The target is a cyanovirin-N domain-containing protein from the Fusarium sambucinum species complex.

Target sequence: MKINTLILLALGSLRVAADSDFGATCHDISVSQPGGNANYPKDRFSLYAWCRKEKGAWSESFLNLSKCIANDGGNLVARENGGMGGSCRDMRLSGTVLLSRCVNNNGGTTDASIDLNRLVGNRNGALTCFGASHAS

Starting nanobody, numbered sequentially rather than by an antibody scheme: EVQLVESGGGLVQPGRSLTLSCAASGFSISDYDNGWYRQAPGKQRELVAAISNLRTLYADSVKGRFTISRDNAKNSIYLQMNSLRPEDTALYYCAAASPGASDNDYWGQGTQVTVSS

In silico complex, binder last:
Amino acid sequence: MKINTLILLALGSLRVAADSDFGATCHDISVSQPGGNANYPKDRFSLYAWCRKEKGAWSESFLNLSKCIANDGGNLVARENGGMGGSCRDMRLSGTVLLSRCVNNNGGTTDASIDLNRLVGNRNGALTCFGASHAS
Amino acid sequence: EVQLVESGGGLVQPGRSLTLSCAASGFSISDYDNGWYRQAPGKQRELVAAISNLRTLYADSVKGRFTISRDNAKNSIYLQMNSLRPEDTALYYCAAASPGASDNDYWGQGTQVTVSS
Repeated sequence: MKINTLILLALGSLRVAADSDFGATCHDISVSQPGGNANYPKDRFSLYAWCRKEKGAWSESFLNLSKCIANDGGNLVARENGGMGGSCRDMRLSGTVLLSRCVNNNGGTTDASIDLNRLVGNRNGALTCFGASHAS
Repeated sequence: EVQLVESGGGLVQPGRSLTLSCAASGFSISDYDNGWYRQAPGKQRELVAAISNLRTLYADSVKGRFTISRDNAKNSIYLQMNSLRPEDTALYYCAAASPGASDNDYWGQGTQVTVSS
């Protein structure tokens, strides 16, 4: 059960939604590592997509996934400012599913995944998580 | 004052090519994501192609046939249309979108492309 749906019903017309479903209105989705763009911090892993704006324009957007996801003992979980890029490597996508290898609590690594469609939204052409974007 | 002015439309036979041009004035196209849109009679306006400083995007119906490009020095956006089909018949618009806008900030007046024998 999604908590954001119940919150929206309880708050009436506030129209506050968790970010989700970017894959429905964004195309050409990819991830990149630091080093392919020297202007980004080394722990920054970017999600890129072309996203449709509210009235039909299209723009390219990117989002720092370390602001959206934590490595919790070798498992990827949605967490604002979670910092996954500090302890995960080998980022790749299968559709909207992020795949990575992440350091676990036992001194090794775990193959981990998280469906970005459940935590990333498109707000007027901008990729967002937890109501915010982190382009640059 | 800001303008986008399309040119290069016309009547062509199926299988032929056209190049559309869009001259921008009053702003720098390199600060925007640029696009070509089209509207056929009785249909909603749809994206044809878009271009940013990094990448391009194409509608599925035109992939492999159309190419978007831009020339920042000439402040101009282009659409090369190859292997034209009757279903490409439409009024073609160029447009520019800033990062903060909910729609394209600027639109041209459009140029007609008609593909017919």

Every structure and outcome below is a computational prediction, and none has been measured in a laboratory.

## Step 1: S52T and S98D

S52T adds a methyl group in the binder's CDR2 loop, and S98D puts a negative charge in CDR3. Neither serine has known contacts, because the starting design cannot be placed reliably on the target. The pair comes out behind in the prediction. The variant's placement is also uncertain, so contacts offer no explanation. The starting design remains the template, the best design so far, on which the next step builds.

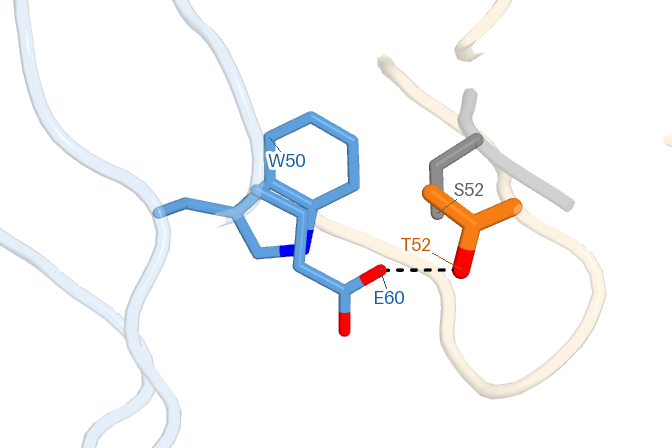
S52T near target W50 and E60, with the old side chain in gray, the new one in orange and target residues in blue. Only one of the repeated predictions is pictured each time, with dashes for its possible hydrogen bonds; the discussion ignores those that don't recur across predictions.

## Step 2: D33W

D33W exchanges a small CDR1 acid, with no assignable partners yet, for the largest aromatic side chain. Predicted binding is weaker. No dependable complex emerges to show why, and D33 stays.

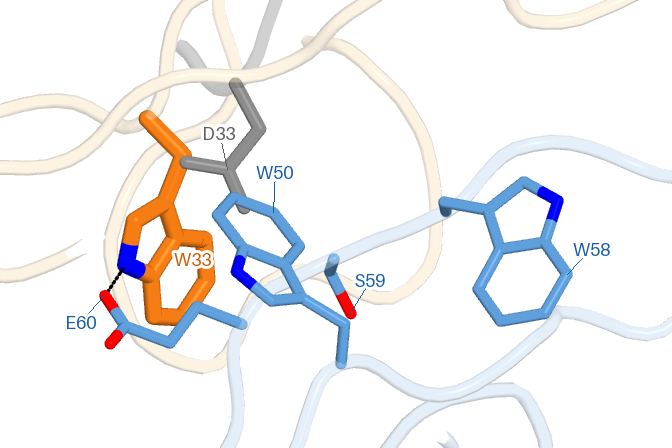
D33W with target W50, W58, S59 and E60.

## Step 3: L57Y

In CDR2, L57Y puts a hydroxyl-bearing ring in place of a leucine whose contacts are likewise undefined. The variant is a poorer predicted binder. Its position on the target is still unresolved, which leaves the cause open.

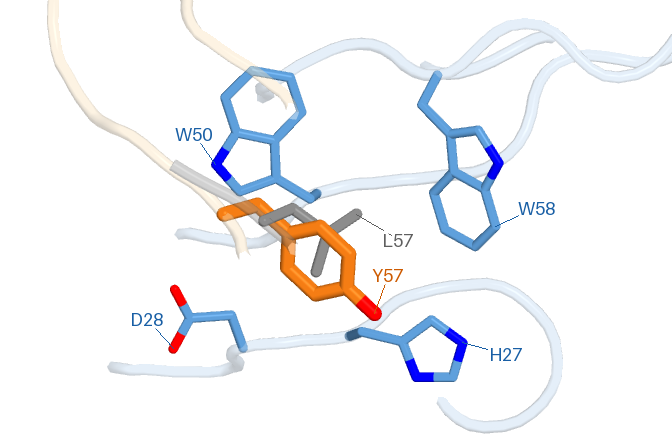
L57Y with target H27, D28, W50 and W58.

## Step 4: L54R

L54R turns another CDR2 leucine, also without established contacts, into a long, positively charged arginine. This replacement comes out ahead in the prediction. The binder now takes a defined position, with R54 lying against target Y48 and E60 and forming a salt bridge to the latter. Arginine offers both a packing surface and a complementary charge, which plausibly helps locate the loop. L54R enters the template.

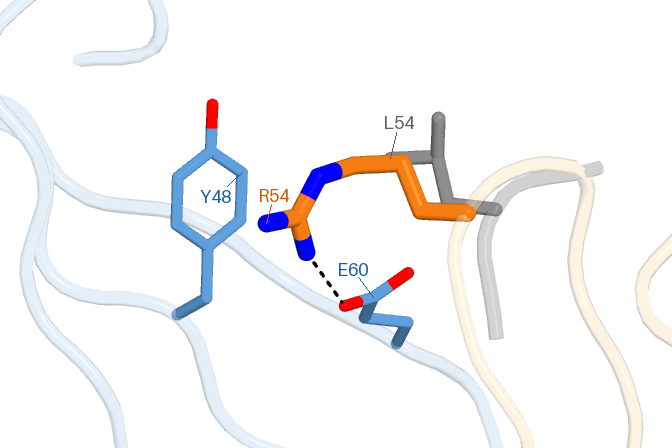
L54R with target Y48 and E60.

## Step 5: L57D

In the new template, binder L57 rests against target D28, W50 and W58. L57D makes it a short acid, a change computed to be unfavorable. The complex loses its clear arrangement, probably because aspartate covers the two tryptophans poorly and brings a like charge toward target D28. The template keeps leucine.

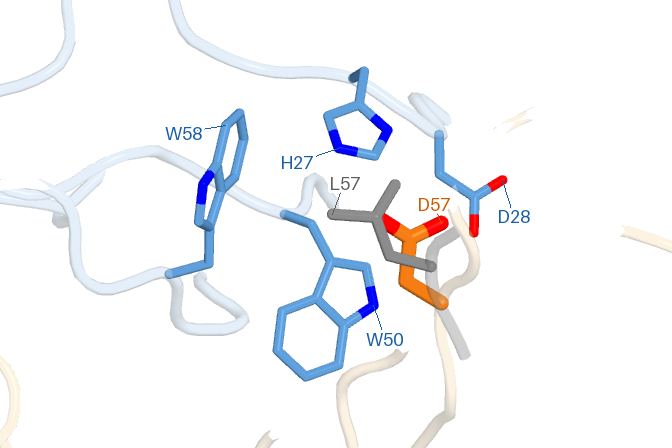
L57D with target H27, D28, W50 and W58.

## Step 6: P99V

P99V removes the backbone-constraining ring of a CDR3 proline that only grazes target K53. Predicted binding is essentially unchanged. Valine makes the same marginal contact, suggesting that neither side chain contributes much. The template stays as it is.

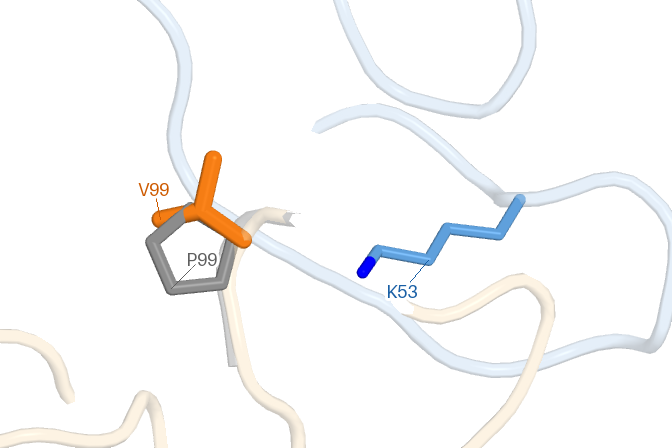
P99V with target K53.

## Step 7: A50V and L57W

A50V and L57W enlarge two CDR2 residues. Binder A50 sits against target W50, while L57 touches target D28, W50 and W58. The pair is far inferior by the score and is set aside. The binder can no longer be placed with confidence. Crowding around target W50 is a reasonable guess, though the effects of the two replacements cannot be separated.

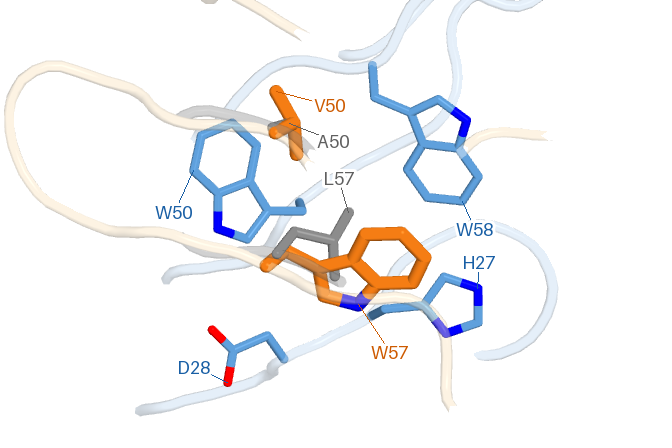
L57W and A50V with target H27, D28, W50 and W58.

## Step 8: P99V and A101G

Here P99V is combined with A101G in CDR3. Binder P99 brushes target K53, and the backbone of A101 hydrogen-bonds to that same lysine. Predicted binding is stronger, and both replacements join the template.

V99 remains peripheral, while the G101 backbone keeps the bond to target K53 and adds one to target N124. A backbone hydrogen bond from binder T56 to target W50 is lost. Since P99V alone makes little difference, the gain probably comes from A101G, alone or in concert with it. Glycine allows backbone angles that other residues disfavor, which may let the loop reach both partners.

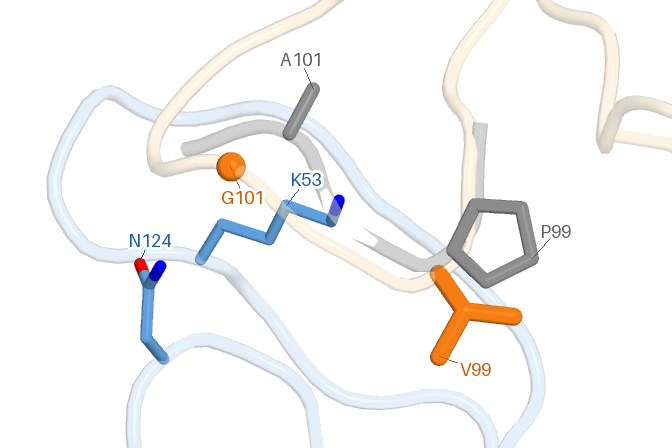
A101G and P99V with target K53 and N124.

## Step 9: A97Y

At the base of CDR3, A97 makes only light contact with target K53, A57 and W58. A97Y installs a large ring there. It comes out far behind in the prediction, so alanine stays.

The tyrosine lies against target A57, W58 and S59 and hydrogen-bonds to the W58 backbone. Elsewhere, binder D33 loses its packing against target W50 and S59, binder R55 gains contact with W50, and binder S102 shifts its backbone bonding from target K55 to K53 and N124. The ring may be making room at its neighbors' expense: new contacts at one position need not improve the whole interface.

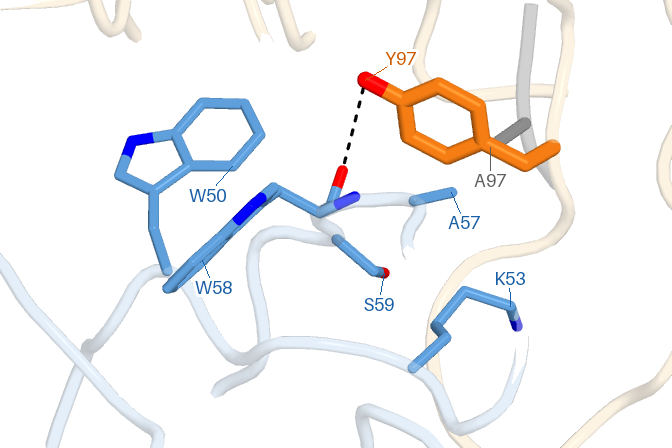
A97Y with target W50, K53, A57, W58 and S59.

## Step 10: R55M

R55 in CDR2 touches target D28, hydrogen-bonds to its backbone and forms a salt bridge with target E60. R55M keeps a long side chain but removes the charged tip. The result is a much poorer predicted binder, with no dependable placement. Methionine can make neither polar interaction, so the arginine's tip probably serves as an anchor. R55 is retained.

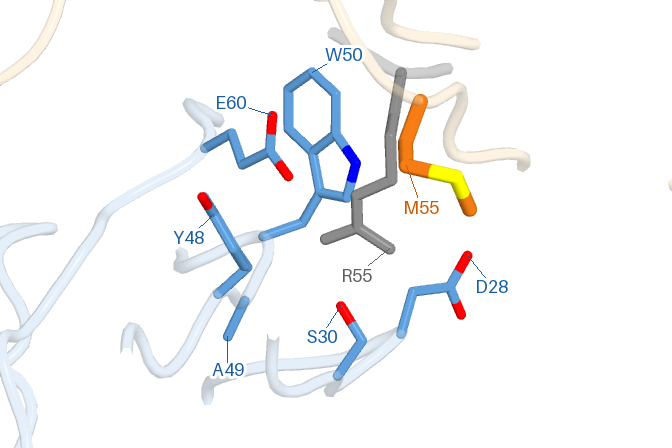
R55M with target residues including D28, Y48, W50 and E60.

## Step 11: S52G

S52G removes a CDR2 side chain that contacts target W50 and E60 and hydrogen-bonds to E60. The variant comes out about level with the template and is not adopted.

Glycine scarcely reaches either residue. Binder R54 loses its salt bridge and its contact with target Y48, binder Y37 loses its bond to the target W58 backbone, and binder D33 comes close to the like-charged target E60. However, the backbones of binder N53 and R54 now hydrogen-bond to E60. This alternative way of holding the glutamate may offset the losses.

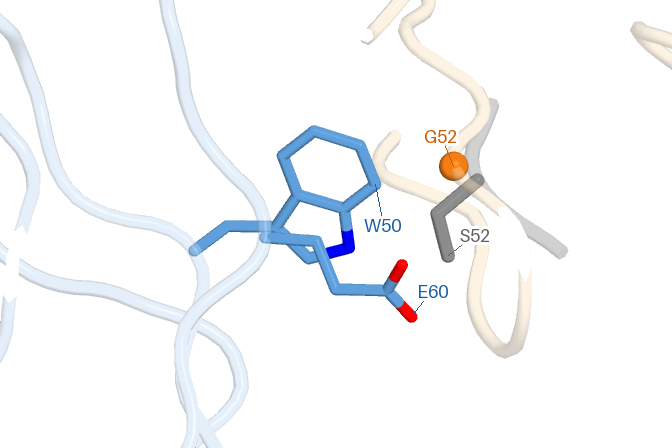
S52G with target W50 and E60.

## Step 12: D33H and R54M

D33H and R54M alter two charged binder residues. D33 lies against target W50 and S59 and hydrogen-bonds to the E60 backbone, while R54 contacts target Y48 and pairs with E60. Together the replacements are computed to be strongly unfavorable, and neither is kept.

H33 preserves the aspartate's contacts and also touches E60. M54 instead moves to target F62, without a salt bridge, and binder L57 loses contact with target D28. Losing the arginine is a plausible cause, but the histidine may contribute too.

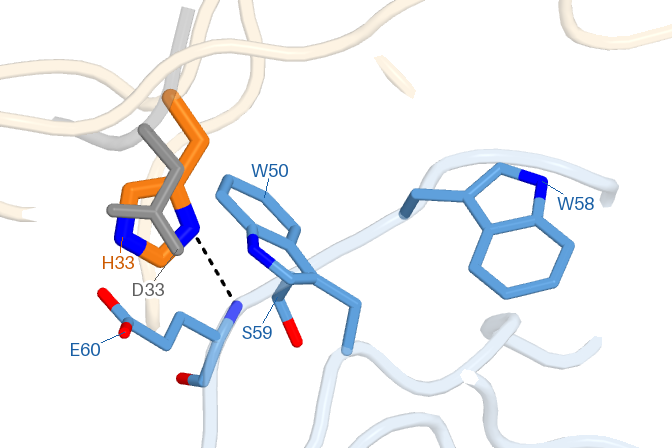
D33H with target W50, W58, S59 and E60.

## Step 13: G101L

Binder G101 hydrogen-bonds through its backbone to target K53 and N124. G101L gives it a branched, hydrophobic side chain. Predicted binding is much weaker, and the arrangement of the complex becomes uncertain. With alanine accommodated earlier and glycine apparently preferred, this turn seems to have little room for bulk. The template keeps G101.

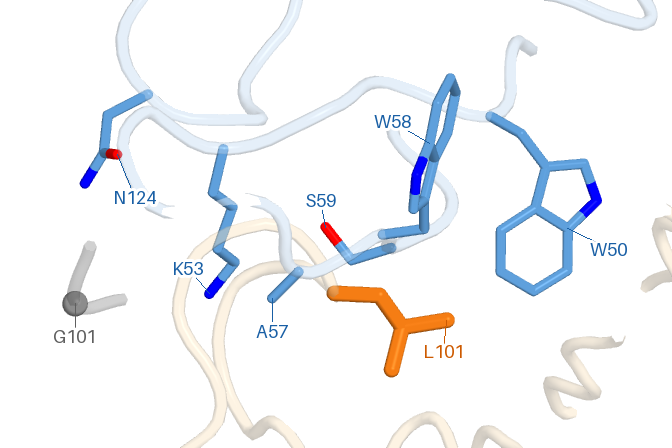
G101L, with the variant laid onto the template's pose, near target residues including K53, W58 and N124.

## Step 14: D33P and L57I

D33P replaces the aspartate that meets target W50, S59 and the E60 backbone. L57I moves the branch point of the side chain touching target D28, W50 and W58. This combination is inferior by the score and is dropped.

Proline keeps the packing but loses the hydrogen bond, and isoleucine trades target W58 for H27. Binder R55 gains a salt bridge to target D28, while CDR3 gains bonds to target K53 and gives up contacts with target K55 and A57. The missing bond or the lost tryptophan contact could matter, but this step isolates neither.

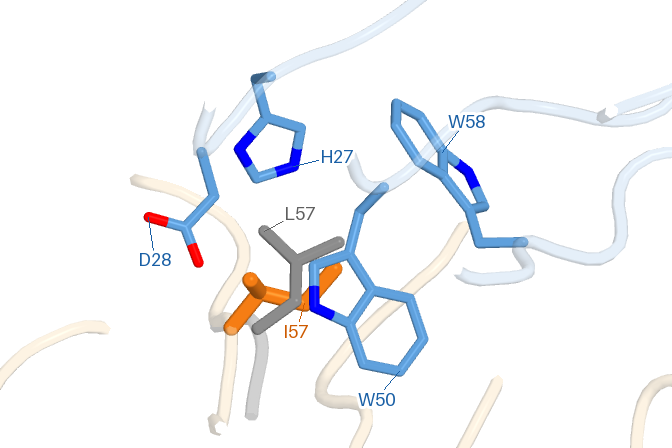
L57I with target H27, D28, W50 and W58.

## Step 15: R54S and R55F

R54S and R55F replace both CDR2 arginines, which pair with target E60 and touch target Y48 and D28, respectively. The variant falls far behind in the prediction and has no well-defined position on the target. Neither serine nor phenylalanine can balance an acid, so the result fits a need for positive charge here. Both arginines stay.

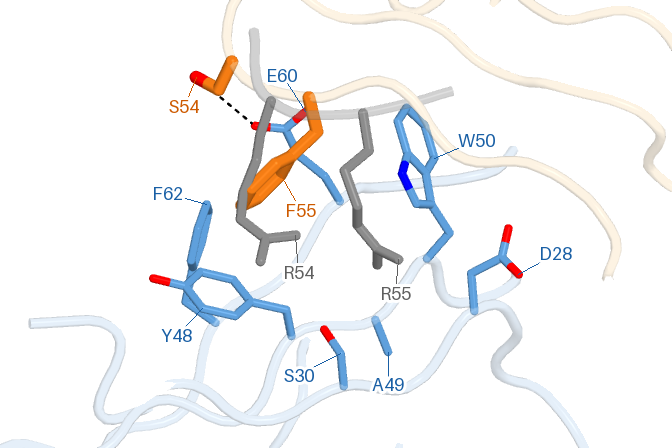
R55F and R54S with target residues including D28, Y48, E60 and F62.

## Step 16: D33E

D33E lengthens by one carbon the binder acid that contacts target W50, S59 and the E60 backbone. The change is computed to be roughly neutral, and the template keeps aspartate.

Glutamate preserves those interactions and adds packing against E60, at the price of bringing two negative charges together. CDR3 also shifts from target K55 toward K53. These gains and costs may approximately cancel.

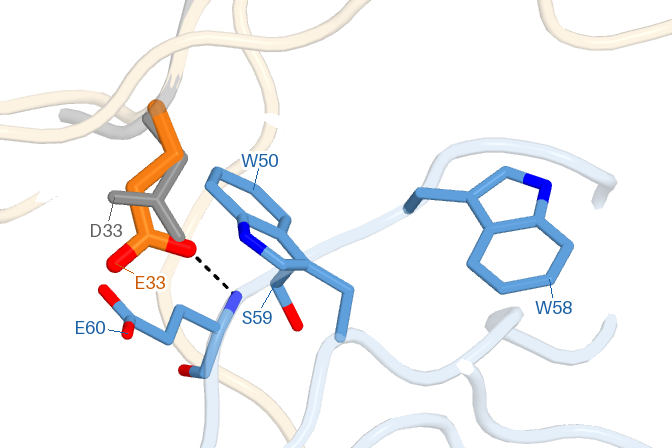
D33E with target W50, W58, S59 and E60.

## Step 17: S102G

S102 in CDR3 rests against target K55, and their backbones share a hydrogen bond. S102G places a second glycine beside binder G101. The variant is a much better predicted binder and becomes the template.

The G102 backbone now bonds to target K53 and N124. Binder S98 gains a hydrogen bond to K53, binder D103 gains one to N124, and binder D105 settles against K53. Contacts from binder D103 to target K55 and from binder N104 to target A57 disappear. Serine also reaches K53 and N124 in step 9, so the likely benefit of glycine is that the whole loop can fit around them with less strain.

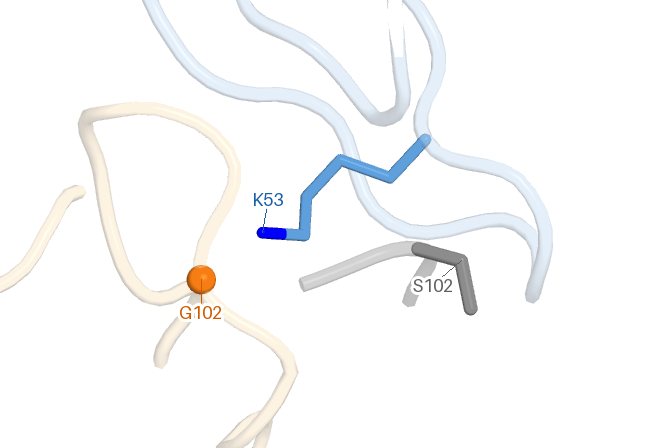
S102G near target K53, with the old binder laid onto the new pose.

## The resulting design

The best design overall carries L54R, P99V, A101G and S102G. Its predicted binding is far stronger than that of the start, and its interface is modelled with confidence.

Final sequence: EVQLVESGGGLVQPGRSLTLSCAASGFSISDYDNGWYRQAPGKQRELVAAISNRRTLYADSVKGRFTISRDNAKNSIYLQMNSLRPEDTALYYCAAASVGGGDNDYWGQGTQVTVSS

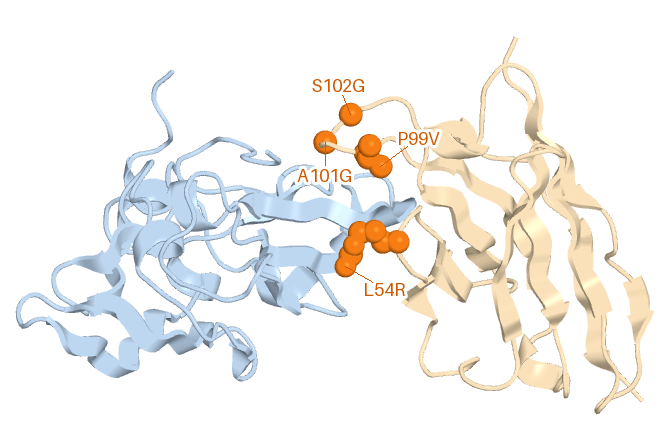
The whole final complex, with the target in pale blue, the binder in pale orange and the side chains that differ from the start as orange spheres.

## What this target wants

The predictions favor arginines at binder positions 54 and 55, where both pair with target E60 and reach Y48 and D28, respectively. Binder S52 and D33 add hydrogen bonds to E60, although glycine at 52 and glutamate at 33 each do about as well.

Around target W50 and W58, they favor modest nonpolar side chains, namely the binder's A50 and L57, with a small residue at 97. The nanobody framework contributes too: Y37, L47 and W107 together cover target G56, A57 and W58.

At target K53 and N124, they favor a pliable CDR3, with glycines at 101 and 102 bonding through the backbone. Polar binder residues support them: S98 and D103 make hydrogen bonds, and D105 forms a salt bridge with K53. Proline versus valine at 99 appears to matter little.

The predictions argue against removing the positive charge of CDR2, placing an acid or an aromatic ring at binder position 57, and adding large side chains at 33, 97 or 101.